Client: The target is a SMODS-associating 2TM beta-strand rich effector domain-containing protein from Alphaproteobacteria: MEILGIDVLSAVGGAAASAITFGIRSVMIAPVKAATDRARFIRGLSVIFPRKPFDGLWEVTWHVNGSRLANENTDQVSIHAVLGNVTFTTNTVLLDGGKEKCVFVGKLSERTLTGRWYDPKDEGRGYFGVFQVTLHGSLNHGSGYWSGWSSNGQVQSNKMTLKRLG

The starting design is a 79-residue minibinder: SAEEELRAHANEEFDGMFALIEQVKDPEVRERKLAKLRDKKKVVLSLVGERSEEDRAYLREAIAELKKLTAEEVAEANQ

Predicted starting complex, target first:
């Protein structure tokens, strides 16, 4: 059943079904406050648990091609993790002197951190994406990729890394 | 409602945690743990508000973990 743009049976059969479901969830952010509430929620809960090995100060580096940012960008962030749920926020200066904030929210399973990111200013509607990073060295550094979904339907993917600072 | 159920669940679980801490033999340790648990309860209850179903489930997981840690702390305090 390969009707133009819609193939319901094929979509439920594997990686395609997973990609469609993930894409729908990423675009269908629950009303208004969901992603910001999740990040705030993780940070609030992190106060009541003993410090976890993944918590702390990290250097996040990410690469971008053909965009408002430099080709390589770095920020120092506080990572908060509770029961495998992880959040951190990047702040960077755009090439035009403006500022960009992106909230990252994900889950750590074994050594793989997988999640989404978004610009909180427009509640993620215009600037958002996904990321996945594999962690190494007793969770002291990691490497992986991010992907962004623009309001124009364009997607870019590029490298990102995490390096513990403290 | 789902919010009312979550709040009731949280209160019930904290009551259990308080009861566990009452088993701590050293009164000075017991009072410190009670005070800390009261503060943790305030944080948890402040997070109950309007939440997605996913976040409500996450809060239930966090409360369960806190209760497990509380039981472990009480056992260690009495060794």
């Amino acid at each position: 059943m390969e009707i133009l743009g819609i193939d319901v049976l094929s979509a439920v059969g594997g990686a395609a079904a997973s990609a469609i479901t993930f894409g729908i969830r990423s675009v269908m952010i629950a009303p208004v406050k969901a992603a910001t509430d999740r990040a705030r929620f993780i940070r609030g809960l992190s106060v009541i648990f003993p410090r976890k090995p993944f918590d702390g100060l990290w250097e996040v580096t990410w690469h971008v091609n053909g965009s408002r940012l430099a080709n390589e960008n770095t920020d120092q962030v506080s990572i908060h993790a509770v029961l495998g749920n992880v959040t951190f926020t990047t702040n960077t200066v755009l090439l035009d002197g403006g500022k960009e904030k992106c909230v990252f929210v994900g889950k750590l399973s074994e050594r793989t951190l997988t999640g989404r990111w978004y610009d909180p200013k427009d509640e993620g509607r215009g600037y958002f994406g996904v990321f996945q990073v594999t962690l190494h060295g007793s969770l002291n550094h990691g490497s992986g990729y991010w992907s962004g979904w623009s309001s124009n339907g364009q997607v870019q993917s590029n490298k990102m890394t995490l390096k513990r600072l403290g | 409602s789902a919010e009312e159920e979550l709040r009731a669940h949280a209160n019930e679980e904290f009551d259990g945690m308080f009861a566990l801490i009452e088993q701590v033999k050293d009164p000075e340790v017991r009072e410190r743990k009670l005070a800390k648990l009261r503060d943790k309860k305030k944080v948890v209850l402040s997070l109950v508000g309007e939440r997605s179903e996913e976040d409500r489930a996450y809060l239930r997981e966090a409360i369960a973990e806190l209760k497990k840690l509380t039981a472990e702390e009480v056992a260690e305090a009495n060794q």

Where do they meet?

Consultant: The target offers helical residues Asp37, Arg38, Arg40, Phe41, Gly44, Leu45 and Ile48, loop residues Phe49, Pro50, Arg51 and Leu83, and strand residues Val82, Asn85 and Lys107. The binder faces this site with its second and third helices and the loop between them. Every structure and binding outcome here is computed, with no experiment behind it.

Client: With the starting design as the reference, is the Leu47Ala+Leu69Gln variant predicted to bind more tightly?

Consultant: No, less tightly. In the reference, binder Leu47 on the second helix rests against target Phe41 and Leu45, and Leu69 on the third meets target Phe49. The variant has no reliable pose. Both edits remove hydrophobic surface, so either could be responsible.

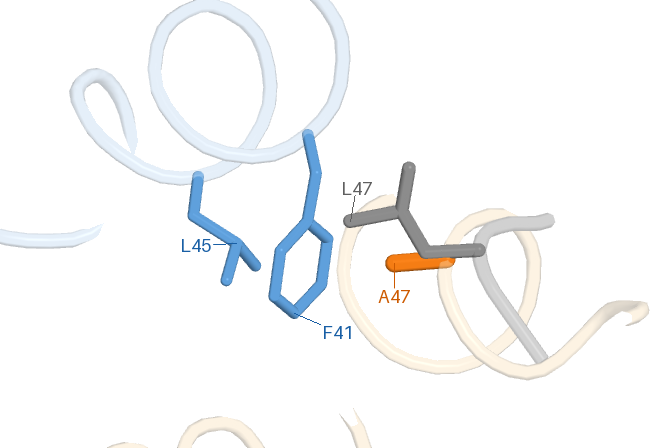
Leu47Ala beside target Phe41 and Leu45, with the old side chain gray, the new one orange and target residues blue. Dashes in these pictures mark polar contacts in a single prediction; the text counts only contacts that most of the models share.

Client: Is the Leu66Glu variant expected to hold onto the target as well as the reference?

Consultant: No, it is expected to hold on less well. Binder Leu66, on the third helix, lies against target Phe49, and with glutamate the placement becomes uncertain. Burying a charge beside that ring is probably costly.

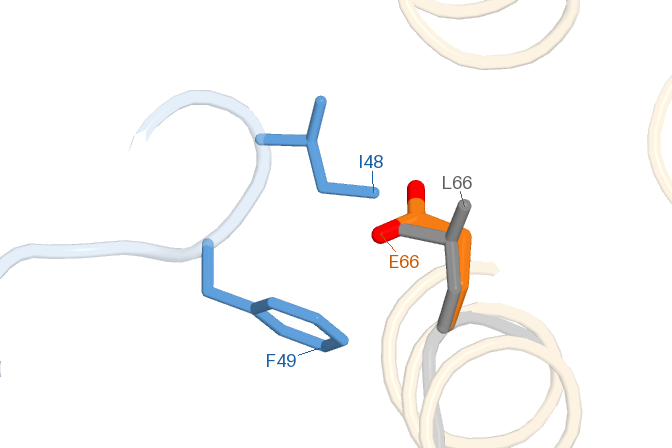
Leu66Glu, overlaid on the reference pose, near target Ile48 and Phe49.

Client: Does Glu65Arg compromise predicted recognition of the target?

Consultant: Yes, it does. Binder Glu65, also on the third helix, touches target Phe49 and Leu83. Arginine is longer and reverses the charge, but without a trustworthy pose the cause remains open.

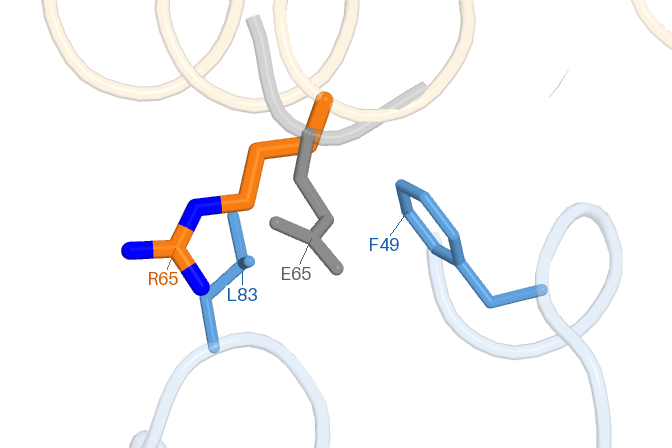
Glu65Arg with target Phe49 and Leu83.

Client: Is predicted binding stronger or weaker with Leu47Val?

Consultant: Weaker, and again no dependable pose emerges. Valine is hydrophobic but shorter than leucine, so it may fall short of target Phe41 and Leu45. An edit at binder position 47 alone is enough to unsettle the model.

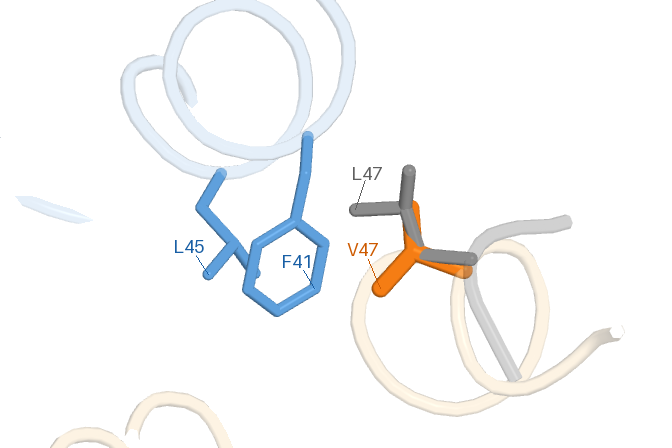
Leu47Val with target Phe41 and Leu45.

Client: Does the Tyr58Phe+Ala62Leu variant bind more tightly in the predictions?

Consultant: No, about as tightly, so the reference stays. On the binder's third helix, Phe58 gives up tyrosine's hydrogen bond to the target Val82 backbone and its contacts with target Arg38 and Ile42, but still packs among target Phe41, Leu45, Val82, Leu83 and Asn85. Binder Leu62 meets target Leu45 and Phe49, as alanine does. Gains and losses may cancel.

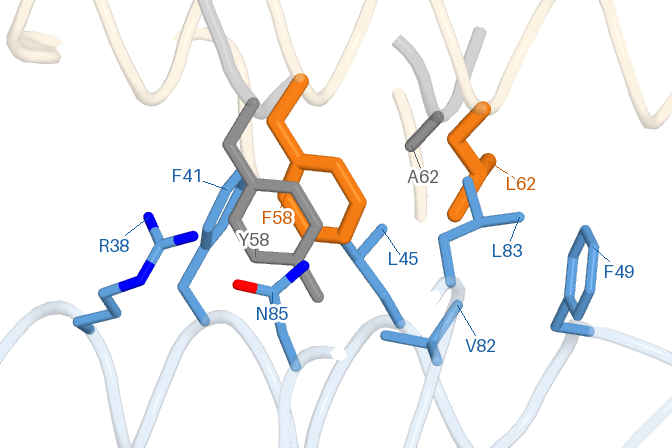
Tyr58Phe+Ala62Leu among target Phe41, Leu45, Phe49, Val82 and Leu83.

Client: Should the Lys40Arg+Leu69Phe variant hold on as well as the reference?

Consultant: Yes, and it is predicted to do even better, so it becomes the reference. On the binder's second helix, Arg40 keeps lysine's packing against target Ile48 and adds a hydrogen bond to its backbone. Binder position 69 shifts from target Phe49 to Pro50 and Arg51, and aromatic rings often sit well against proline. Either edit could supply the gain.

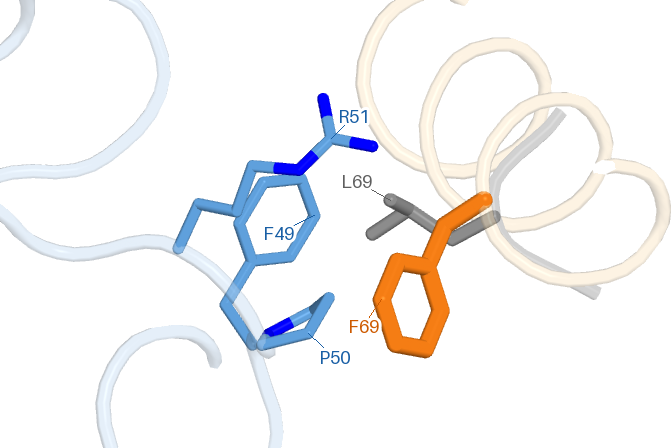
Leu69Phe with target Phe49, Pro50 and Arg51.

Client: Does Tyr58Leu compromise modelled recognition?

Consultant: No, modelled recognition improves greatly, and this is the new reference. Binder Leu58 contacts target Phe41, Val82, Leu83 and Asn85, without tyrosine's hydrogen bond or its reach to target Arg38 and Ile42. Elsewhere, binder Val43, Val44 and Leu59 gain contacts with target Val47, Ile48 and Leu45, respectively, while binder Glu61 and Leu66 lose some. The smaller side chain may let the helices settle more comfortably.

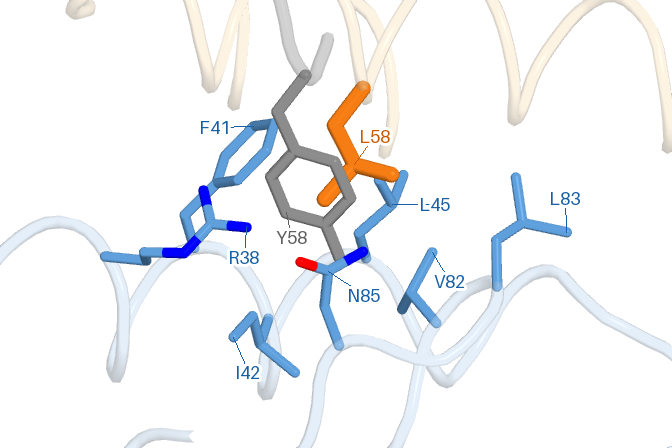
Tyr58Leu among target Arg38, Phe41, Ile42, Leu45, Val82, Leu83 and Asn85.

Client: For Leu47Phe+Ala62Val, is the prediction stronger or weaker binding?

Consultant: Stronger, and both edits join the reference. Binder Phe47 covers target Phe41, Gly44 and Leu45, as leucine does, and extends to target Arg40. Glycine's lack of a side chain plausibly leaves room for the ring. Binder Val62 keeps target Phe49 but loses Leu45. Salt bridges also form from binder Arg51 to target Asp37 and from binder Glu54 to target Lys107. The credit cannot be divided between the edits.

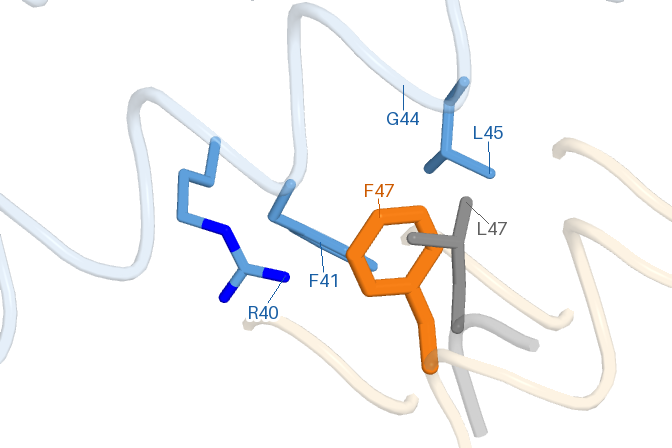
Leu47Phe with target Arg40, Phe41, Gly44 and Leu45.

Client: Is the Phe69Gln+Thr70Ala variant computed to bind more tightly than that?

Consultant: No, less tightly. Binder Gln69 still touches target Pro50, while neighboring position 70 has no lasting target contact with either side chain. Binder Glu65 also slips off target Leu83. A polar amide may cover proline less well than a ring, though the second edit could contribute.

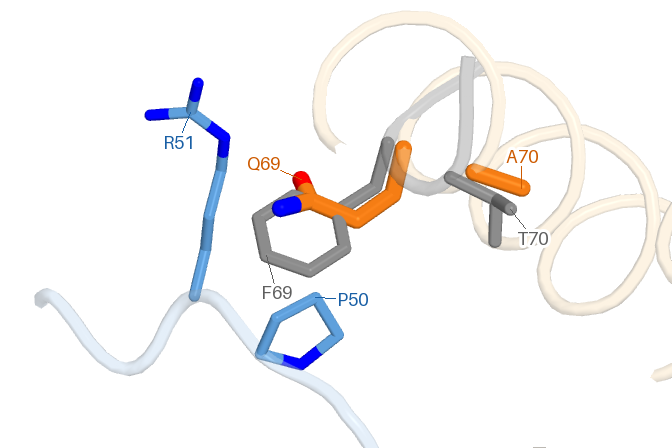
Phe69Gln+Thr70Ala near target Pro50 and Arg51.

Client: Does the Arg40Lys+Glu54Gly variant keep its predicted hold?

Consultant: No, it is predicted to hold on far less well. Binder Lys40 preserves both the packing and the backbone hydrogen bond at target Ile48. Gly54, early in the binder's third helix, loses glutamate's salt bridges to target Arg38 and Lys107, and the bridge from binder Arg51 to target Asp37 goes too. Glycine also tends to loosen helices, making it the likelier cause, though it is not isolated.

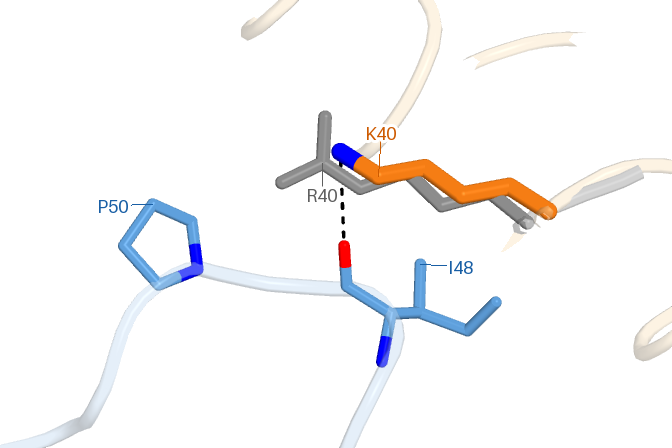
Arg40Lys near target Ile48 and Pro50.

Client: Is Arg40Lys+Phe69Glu expected to compromise recognition?

Consultant: Yes, predicted recognition suffers. Binder Lys40 again keeps its hold on target Ile48, but binder Glu69 trades target Pro50 for Phe49, an unpromising partner for a charge. The salt bridges to target Asp37 and Lys107 disappear. Both variants that restore Lys40 carry another edit, so lysine's own effect is unresolved.

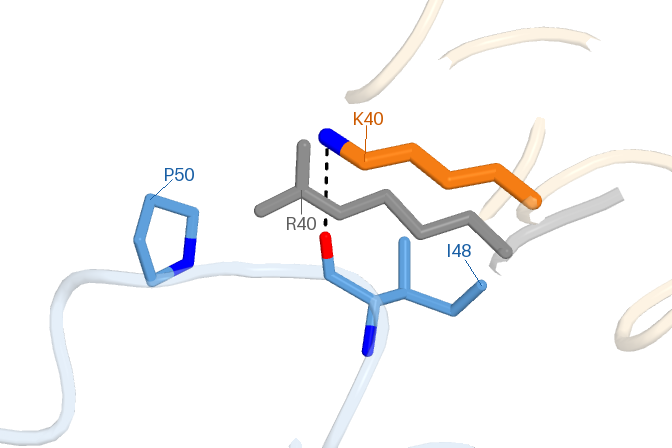
Arg40Lys with target Ile48 and Pro50.

Client: Is modelled binding stronger or weaker for Phe47Tyr+Asp55Asn?

Consultant: Weaker. Binder Tyr47 stays on target Phe41, Gly44 and Leu45 but loses Arg40. On the binder's third helix, Asn55 removes aspartate's like-charge pairing with target Asp37, yet reduces the salt bridge with target Arg38 to a hydrogen bond. The bridges to target Asp37 and Lys107 also vanish. The added hydroxyl, the lost charge or both may be responsible.

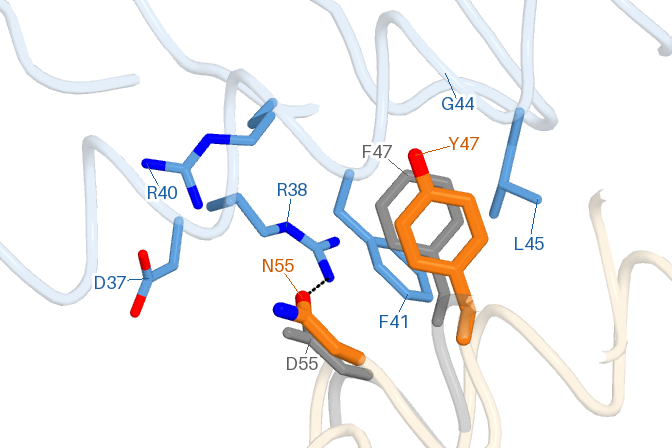
Phe47Tyr+Asp55Asn among target Asp37, Arg38, Arg40, Phe41, Gly44 and Leu45.

Client: Should the Leu58Phe+Glu65Gln variant bind more tightly than the reference?

Consultant: No, less tightly by prediction. Binder Phe58 keeps leucine's contacts and adds target Val82, while binder Gln65 touches target Phe49 and Leu83 just as glutamate does. Contacts alone do not explain the decline. A ring at 58 may fit less well, as Tyr58Leu suggests, but losing the charge at 65 could matter too.

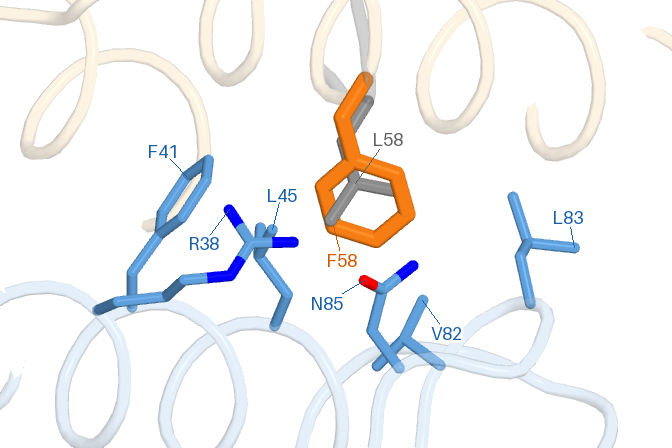
Leu58Phe among target Phe41, Leu45, Val82, Leu83 and Asn85.

Client: Does the Phe47Ile variant hold on as well in the model?

Consultant: No, its modelled hold is weaker. Binder Ile47 retains target Phe41 and Leu45 but misses Arg40 and Gly44. Binder Arg51 loses its bridge to target Asp37, and binder Leu59 leaves target Phe41. This single edit suggests that the ring's breadth matters beyond hydrophobicity alone.

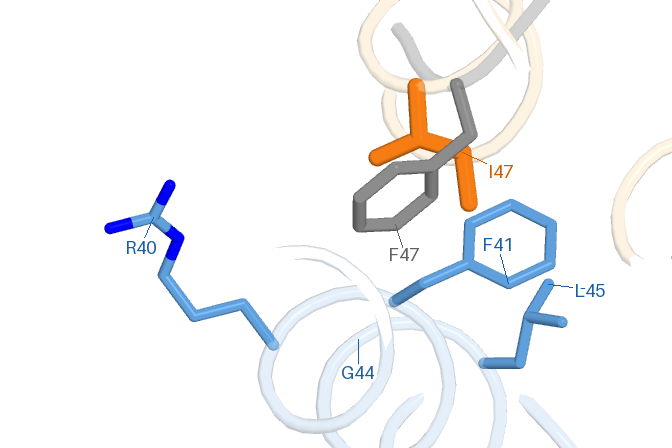
Phe47Ile with target Arg40, Phe41, Gly44 and Leu45.

Client: Does Val44Ile+Phe69Tyr compromise predicted recognition?

Consultant: No, it is about unchanged, and the reference stays. On the binder's second helix, Ile44 packs against target Ile48, which valine only grazes. Binder Tyr69 rests on target Pro50 as phenylalanine does, so the hydroxyl appears tolerated.

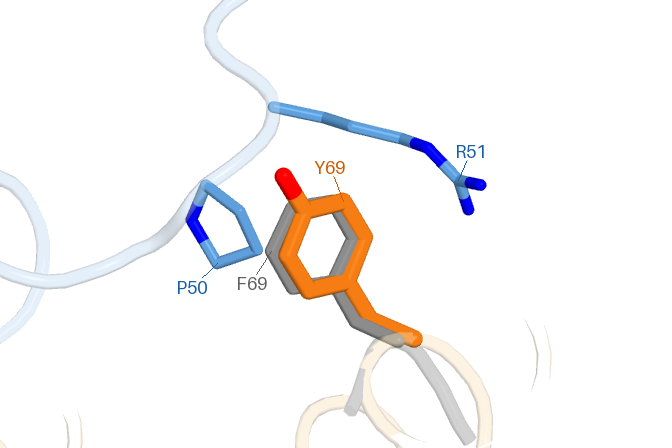
Phe69Tyr with target Pro50 and Arg51.

Client: Which design comes out best overall?

Consultant: The one carrying Lys40Arg+Leu47Phe+Tyr58Leu+Ala62Val+Leu69Phe. It has a confidently modelled interface and is predicted to bind far better than the starting design: SAEEELRAHANEEFDGMFALIEQVKDPEVRERKLAKLRDRKKVVLSFVGERSEEDRALLREVIAELKKFTAEEVAEANQ

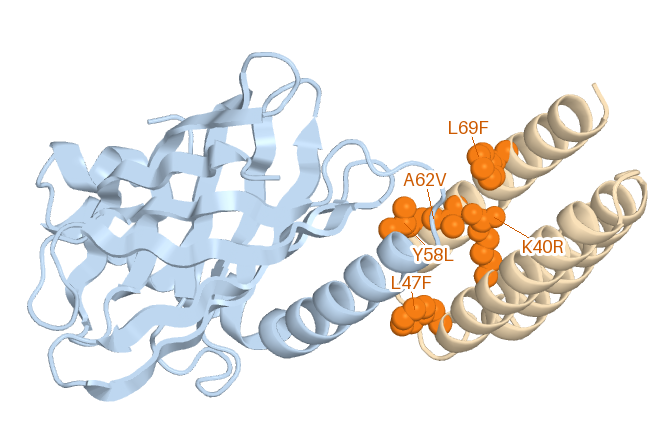
The whole final complex, with the target pale blue, the binder pale orange and side chains that differ from the start as orange spheres.

Client: What does this target want from a binder?

Consultant: The predictions favor a hydrophobic core around target Phe41 and Leu45, with a broad phenylalanine at binder position 47 and leucine at 58, supported by Leu59. Toward target Phe49 and Pro50, they favor nonpolar binder Val62 and Leu66 and an aromatic ring at 69. Binder Arg40 and Val43 cover target Ile48, though lysine at 40 can make the same contacts.

Around that core, they favor complementary charges: binder Glu54 and Asp55 facing target Arg38, Glu54 also reaching target Lys107, binder Arg51 facing target Asp37, and binder Glu72 facing target Arg51.

On the binder, single edits argue against valine or isoleucine at 47, tyrosine at 58, arginine at 65 and glutamate at 66. Paired edits suggest, less firmly, avoiding glutamine or glutamate at 69 and keeping the acids at 54 and 55.